Our target was bacterial translation initiation factor IF-3.

Its sequence: MERVFLKVLERADIRMMKEVRLVGEGRNEIVQALEALRIAEEEGLNLVLVSAPEAIPPVVRIEDFKKLQYEKKKKQKANRQTSDLKEIQLKANITDHDMQTKVSAIDKFLTRGDKVKVVVRLKGRERDNPQRAHDLVDRVIAAVSVASKAHKIPGPIATAIIEPGAKA

The starting minibinder: HEERRFEEARALARQQIAILRILEPDAREYIRILEELAESARNARELGLARRRVSEIMAEDGYDGSLIRQQAEELREFADQ

This is the structural model for those sequences.
Amino acid sequence: MERVFLKVLERADIRMMKEVRLVGEGRNEIVQALEALRIAEEEGLNLVLVSAPEAIPPVVRIEDFKKLQYEKKKKQKANRQTSDLKEIQLKANITDHDMQTKVSAIDKFLTRGDKVKVVVRLKGRERDNPQRAHDLVDRVIAAVSVASKAHKIPGPIATAIIEPGAKA
Amino acid sequence: HEERRFEEARALARQQIAILRILEPDAREYIRILEELAESARNARELGLARRRVSEIMAEDGYDGSLIRQQAEELREFADQ
């Protein structure tokens, strides 16, 4: 299977397309592919395919493609010096002992300089009490003993990102 | 029903984007595209397919590929419940 890139659409590509969903800048409408290209060209920008090829209709955006290429080159030049991200998943019914084991693992990862993603996923009837999952995340954050910064992430899954703190 | 399920999928997409802002702060233009897709998609299936494509491209460009693919699959599964 051929790898897929954000693809700048040119007139040859457009001739093979009919309708597209043009999104962005307050737009979300189905238009003819050629019209979308004309709009992008009037603004001095590019029309970019951002959906899977099998999307019906294909989704396109008007973008300054040079900015996207700049970000790609910037990331490649930055030598991919990323800290590792470790995921720790907890069950809603975790015991105190097992929770302490998880917290100890978090402390070890943070000591090594890794970032930690803490996730509580609810199953079945557990979804009737979603606050229980958020409370667990709070308890985990409070129990971490290594200097760190925690980010609670709002949303349907109880999640926190914990980053190692500055060394003293 | 379908509208409530879609709004839940959109909420998950927003959460995933917030995580990317913390973990991949240099991906500004990709994050902007993901935000606009989350707000412009018509239904949960369109949202999931669009997210998968952008996520695959981000992974090839050197962002954390396992996180990005996990997020895309998570959104797809949520939308397909």

Every structure here, and every gain or loss in binding, came from computation rather than experiment.

The first round changed the binder's Arg28 to Ser, Arg53 to Gln and Glu74 to Asp. Arg28 had grazed the target's Glu71, and Glu74 had formed a salt bridge with its Arg121. Arg53 had rested against target Val4, Ser51 and Ala52, hydrogen bonding to the Ser51 backbone. Predicted binding hardly moved, so the starting design remained our baseline, the best so far. Ser28 and Asp74 kept the old contacts, while Gln53 touched target Phe5 instead, perhaps offsetting what it had given up.

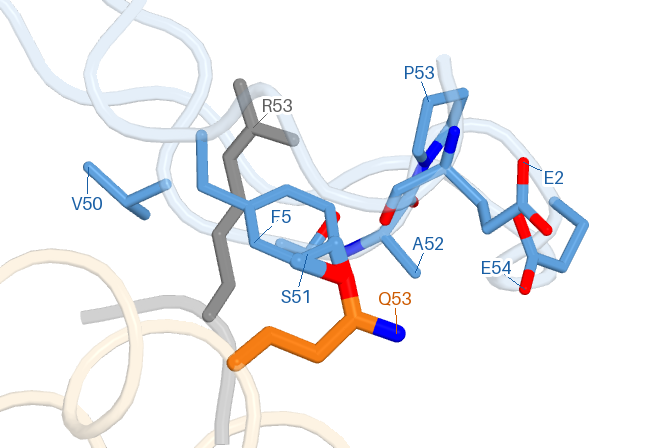
Binder Arg53 to Gln, with the old side chain in gray, the new in orange, and target residues including Phe5, Ser51 and Ala52 in blue. Dashes in these pictures mark polar contacts in a single prediction; the text counts only contacts that most of the models share.

Round two changed Ile57 to Met in the binder's third helix, where isoleucine had lain against the target's Val4, Phe5 and Leu6. The prediction was essentially unchanged, and the baseline stood. Methionine reached only Leu6, which binder Tyr30 no longer touched. Apparently this nonpolar patch did not demand an exact fit.

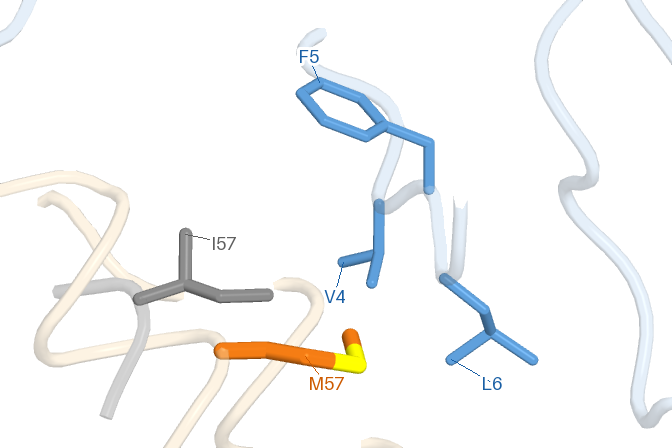
Binder Ile57 to Met, beside target Val4, Phe5 and Leu6.

Round three combined the binder's Arg53 to Gln, Glu60 to Ser and Glu74 to Asp. On the target, Arg53 had met Val4, Ser51 and Ala52, while Glu60 and Glu74 had paired with Arg3 and Arg121. A predicted loss followed, and the set was dropped. The binder shifted: Gln53 met target Leu6, Ser60 only brushed Gln76, and Asp74 bridged to Lys117 and Arg121. Since the other two replacements had been tolerated in round one, suspicion fell on Ser60, though it was not tested alone.

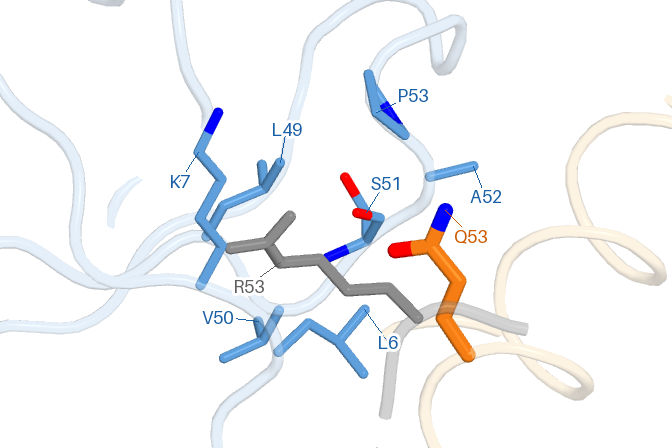
Binder Arg53 to Gln, with target residues including Leu6, Ser51 and Ala52.

Round four reversed a charge, taking binder Glu60 to Arg at the site of that salt bridge with target Arg3. It brought neither a predicted gain nor a loss, and was not kept. Arg60 found no lasting partner. The bridge therefore looked dispensable, and its removal alone could not explain round three.

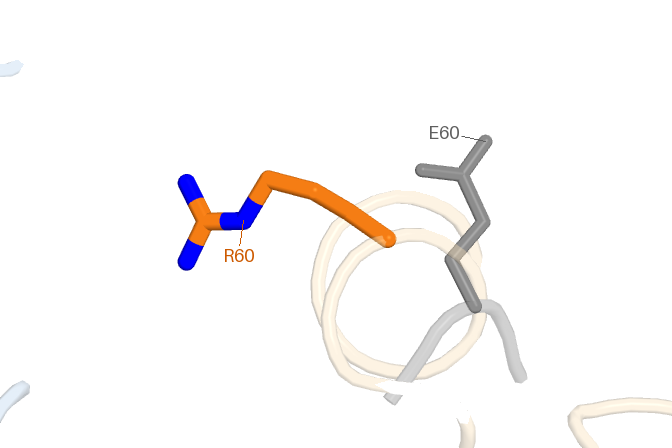
Binder Glu60 to Arg, with the old binder laid onto the new pose and no target residue near enough to draw.

In round five the replacement was binder Ile57 to Leu, again facing target Val4, Phe5 and Leu6. Modelled binding stayed level, so isoleucine remained. Leucine held on to Phe5 and Leu6 but not Val4. As with methionine, a nonpolar side chain of similar size seemed sufficient.

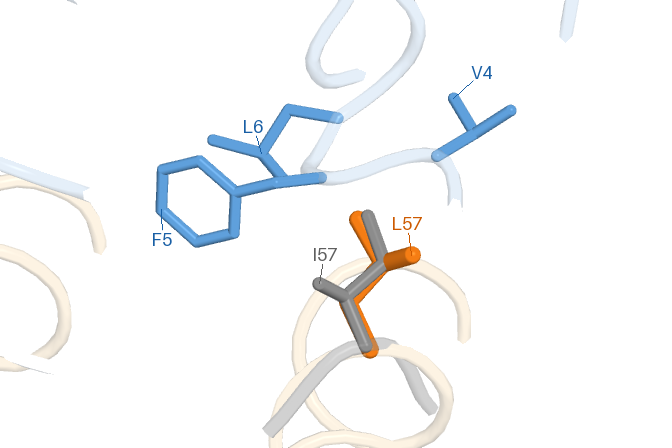
Binder Ile57 to Leu, beside target Val4, Phe5 and Leu6.

Round six changed Ser40 to Asp in the binder's second helix, where serine had skimmed the target's Val23 and Asn28. Predicted binding was much the same, and the baseline stayed. The aspartate made no stable contact, suggesting a position on the fringe of the interface.

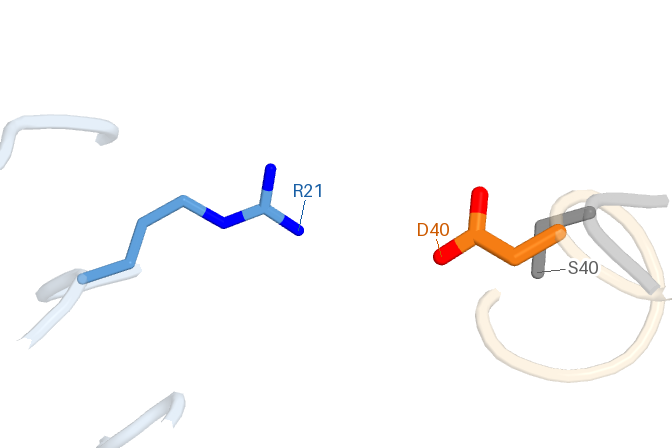
Binder Ser40 to Asp near target Arg21, with the old binder laid onto the new pose.

Round seven took the binder's Ala18 to Asp, Arg53 to Gln and Asp61 to Ala. On the target, Ala18 had just reached Ile153, Arg53 had contacted Val4, Ser51 and Ala52, and Asp61 had made a salt bridge with Lys72. Together the replacements gave a predicted gain, and all three entered the baseline. Asp18 still only grazed Ile153, Gln53 lay against Val4 and Ser51, and Ala61 touched Lys72 without the bridge. These contacts did not explain the gain, and no single replacement could claim it.

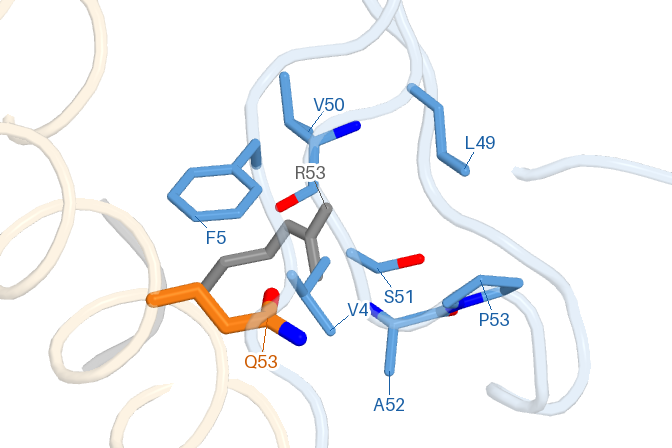
Binder Arg53 to Gln, with target residues including Val4, Phe5 and Ser51.

On that design, round eight changed Ile19 to Glu, Arg51 to Phe and Glu74 to Asp. Ile19 had leaned on the target's Ile153, Arg51 had lacked a consistent partner, and Glu74 had paired with target Arg121. The result was a predicted gain, and this became the baseline. Glu19 kept Ile153, added target Ile161 and formed a salt bridge with target Lys117. Phe51 stayed unengaged, and Asp74 retained Arg121. Nearby, binder Gln15 traded a hydrogen bond with the Ile153 backbone for one with target Thr159. Glutamate plausibly suited this spot, laying its carbons along the isoleucines while its charge reached the lysine, but the gain belonged to the whole set.

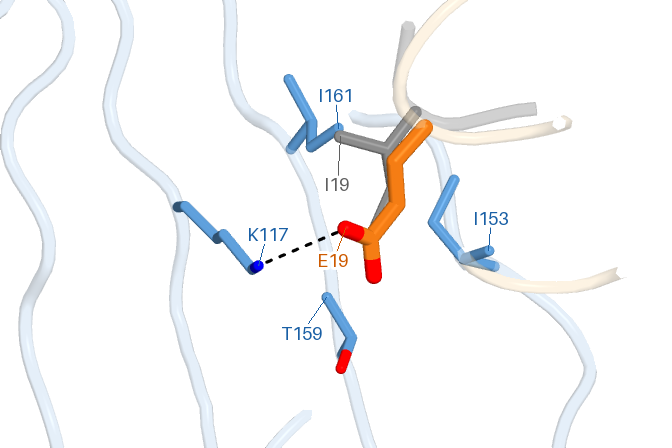
Binder Ile19 to Glu, among target Lys117, Ile153, Thr159 and Ile161.

Round nine brought binder Gln15 to Trp, Leu23 to Trp and Ser40 to Val. Gln15 had nestled along the target loop from Ile153 to Ile157, hydrogen bonding to the Ile157 backbone and to Thr159. Leu23 had sat against target Leu85 and Ile161, and Ser40 had brushed Val23 and Asn28. The predicted loss was large, and the variant was discarded. It could not be placed reliably on the target, so there were no new contacts to read. Bulky tryptophans may have overfilled closely fitting sites.

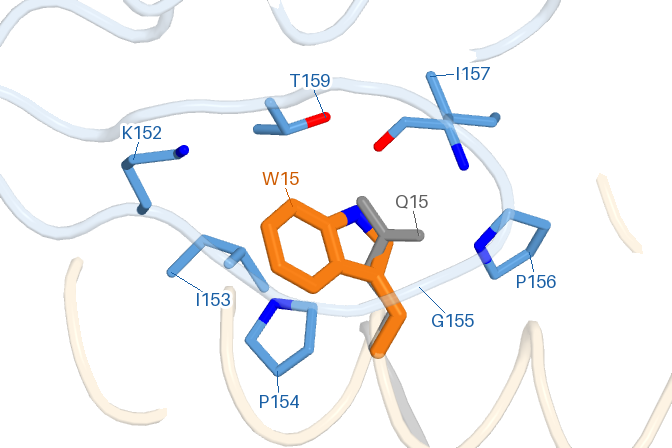
Binder Gln15 to Trp, laid onto the earlier design's pose, beside target Lys152 through Ile157 and Thr159.

Round ten changed only binder Glu19 to Asp, at the position contacting target Lys117, Ile153 and Ile161. Removing that one methylene group caused a large predicted loss, so glutamate stayed. No dependable bound arrangement emerged. A missing salt bridge was unlikely to be the whole story, because isoleucine had managed here without one. More probably, the shorter side chain held its charge against the nonpolar isoleucines, short of the compensating lysine.

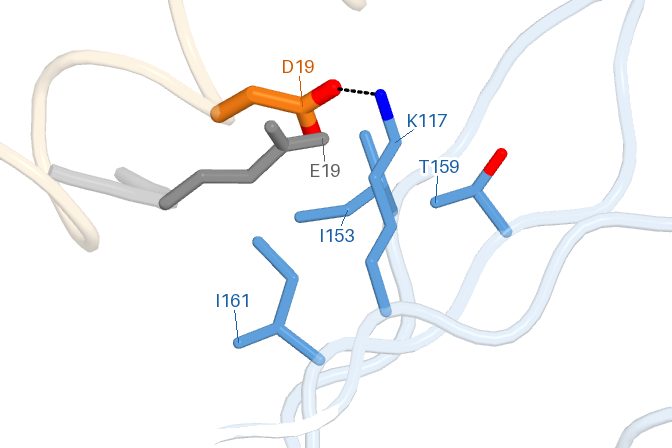
Binder Glu19 to Asp, with target Lys117, Ile153, Thr159 and Ile161.

Round eleven took binder Gln15 to Leu, where glutamine had lined the target loop and hydrogen bonded to Ile157 and Thr159. Predicted binding fell sharply, and the baseline held. The binder's placement became uncertain. Leucine is close to glutamine in size, but its side chain cannot form hydrogen bonds, so the amide's polar contacts probably mattered a great deal.

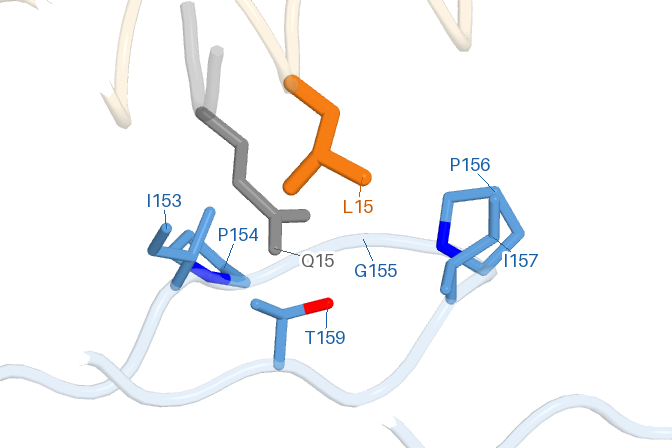
Binder Gln15 to Leu, beside target Ile153 through Ile157 and Thr159.

In round twelve came binder Gln15 to Asp, Glu19 to Arg and Glu36 to Asp. Gln15 had held the target loop, while Glu19 and Glu36 had formed salt bridges with target Lys117 and Arg61. This set was rejected after a large predicted loss. With no trustworthy complex, the reasons could only be inferred: Asp15 may have fallen short of its hydrogen-bond partners, and Arg19 would have faced a like charge in Lys117.

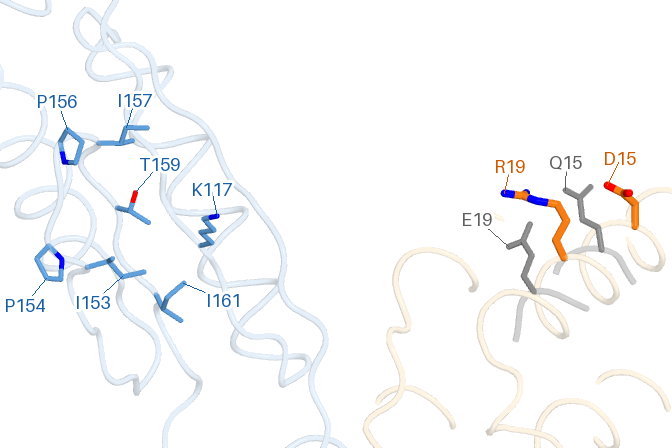
Binder Gln15 to Asp and Glu19 to Arg, with target residues including Lys117, Ile157 and Thr159.

Round thirteen changed the binder's Gln15 to Lys, Val54 to Ala and Asp74 to Asn. Gln15 had bonded to target Ile157 and Thr159, Val54 had made no regular contact, and Asp74 had paired with target Arg121. Here too the predicted loss was large, and nothing was carried forward. The binder had no clear position on the target. Lysine cannot accept hydrogen bonds as an amide does, and asparagine cannot form a salt bridge, so either might have contributed.

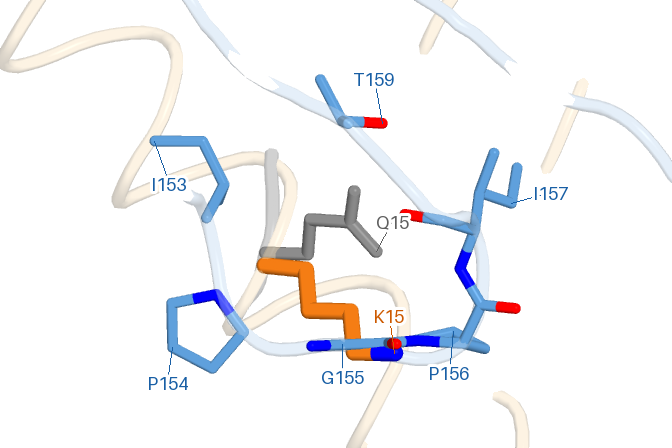
Binder Gln15 to Lys, laid onto the earlier design's pose, beside target Ile153 through Ile157 and Thr159.

Round fourteen combined binder Leu12 to Glu, Gln15 to Asp and Ile33 to Phe. Leu12 had covered the target's Pro156 and Ile157, next to Gln15 on the same loop, and Ile33 had met target Arg61 and Leu68. A steep predicted loss left the baseline in place. No bound structure could be trusted. Pressing two acids onto a largely nonpolar loop was a plausible cause, although the larger Phe33 could not be cleared.

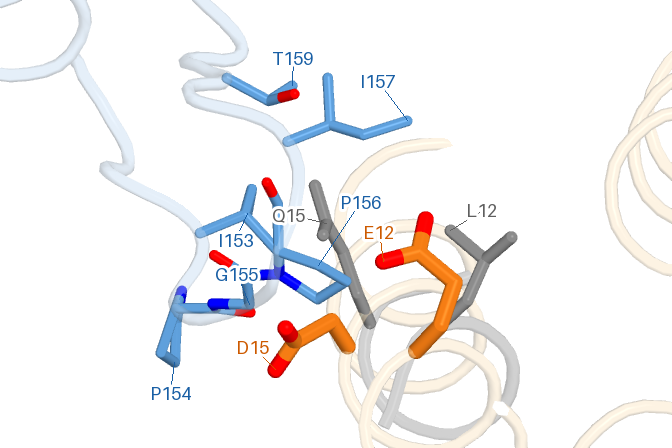
Binder Gln15 to Asp and Leu12 to Glu, laid onto the earlier design's pose, with target residues including Pro156, Ile157 and Thr159.

Round fifteen fell on the binder's loops: Glu24 to Ala, Arg42 to Lys and Tyr63 to Phe. Glu24 had formed a salt bridge with target Lys75, Tyr63 had rested on that same lysine, and Arg42 had sat near the like-charged target Arg21. The outcome was a predicted loss, and the set was left behind. Phe63 still touched Lys75, whereas Ala24 and Lys42 had no persistent partners. The missing bridge was the likeliest cost, though it was not isolated.

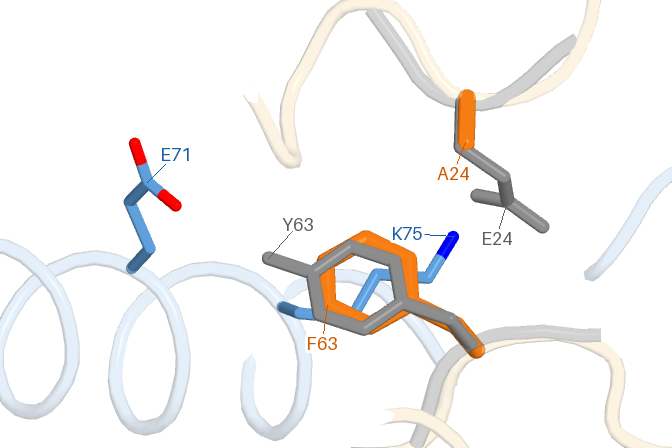
Binder Tyr63 to Phe and Glu24 to Ala, near target Glu71 and Lys75.

Round sixteen changed Asp18 to Met in the binder's first helix, where aspartate had made only glancing contact with target Ile153. This yielded a predicted gain, and methionine joined the baseline. It settled against both Ile153 and Pro154 of the target. A long, flexible, nonpolar side chain seemed able to cover a surface that alanine and aspartate had scarcely reached.

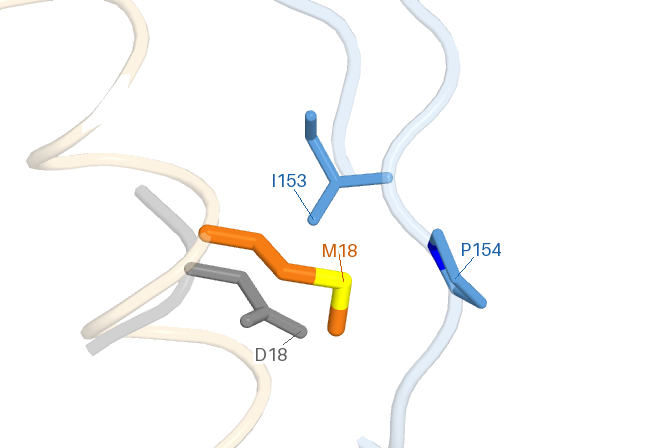
Binder Asp18 to Met, beside target Ile153 and Pro154.

Round seventeen took binder Arg32 to Tyr, Arg42 to Glu and Ala61 to Arg. Arg32 had bridged to the target's Glu63 while lying near its Arg61, Arg42 had neighboured target Arg21, and Ala61 had touched target Lys72. The combination produced a predicted loss and was set aside. Tyr32 and Glu42 found no firm contacts. The binder's new Arg61 reached target Phe5 and Gln76 but brought its charge close to Lys72. The binder also shifted, and its Glu24 lost the bridge to target Lys75. Repulsion and the lost salt bridges may have outweighed the new contacts.

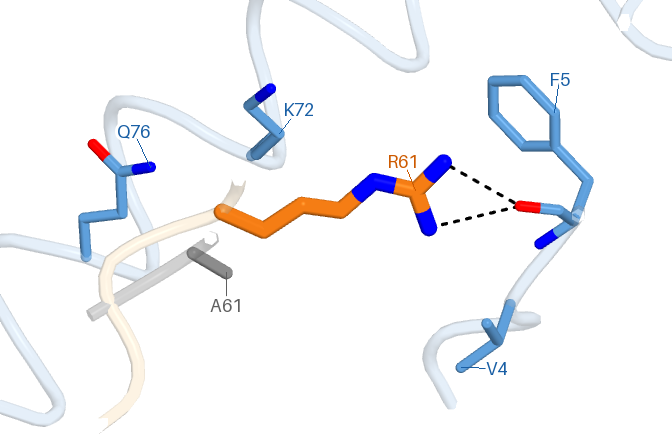
Binder Ala61 to Arg, among target Val4, Phe5, Lys72 and Gln76.

The best design overall was therefore the one from round sixteen, with a large predicted gain over the start and a confidently modelled interface. It carried Ala18 to Met, Ile19 to Glu, Arg51 to Phe, Arg53 to Gln, Asp61 to Ala and Glu74 to Asp.

Its sequence: HEERRFEEARALARQQIMELRILEPDAREYIRILEELAESARNARELGLAFRQVSEIMAEAGYDGSLIRQQAEDLREFADQ

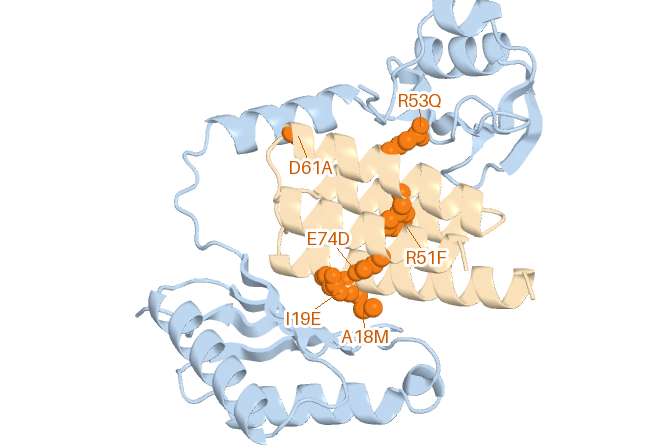
The whole final complex, with the target in pale blue, the binder in pale orange and the side chains that differ from the start as orange spheres.

So what did this target want from a binder? Above all, the predictions favored a first helix matched to the target's surface from Ile153 to Ile161. That meant glutamine at binder position 15 for hydrogen bonds, methionine at 18 for nonpolar cover, and glutamate at 19, long enough to reach target Lys117. The binder's Leu12, Ile22 and Leu23 supplied nonpolar contact around them, though none was tested alone.

Further out, and on weaker evidence, the predictions favored keeping binder Glu24 and Arg32 paired with target Lys75 and Glu63. They accepted either acid at binder position 74, and isoleucine, leucine or methionine at 57. What they argued against was losing the amide at 15, shortening the acid at 19 and, more tentatively, crowding the first helix with bulky rings or setting positive charges beside the target's Lys117 and Lys72.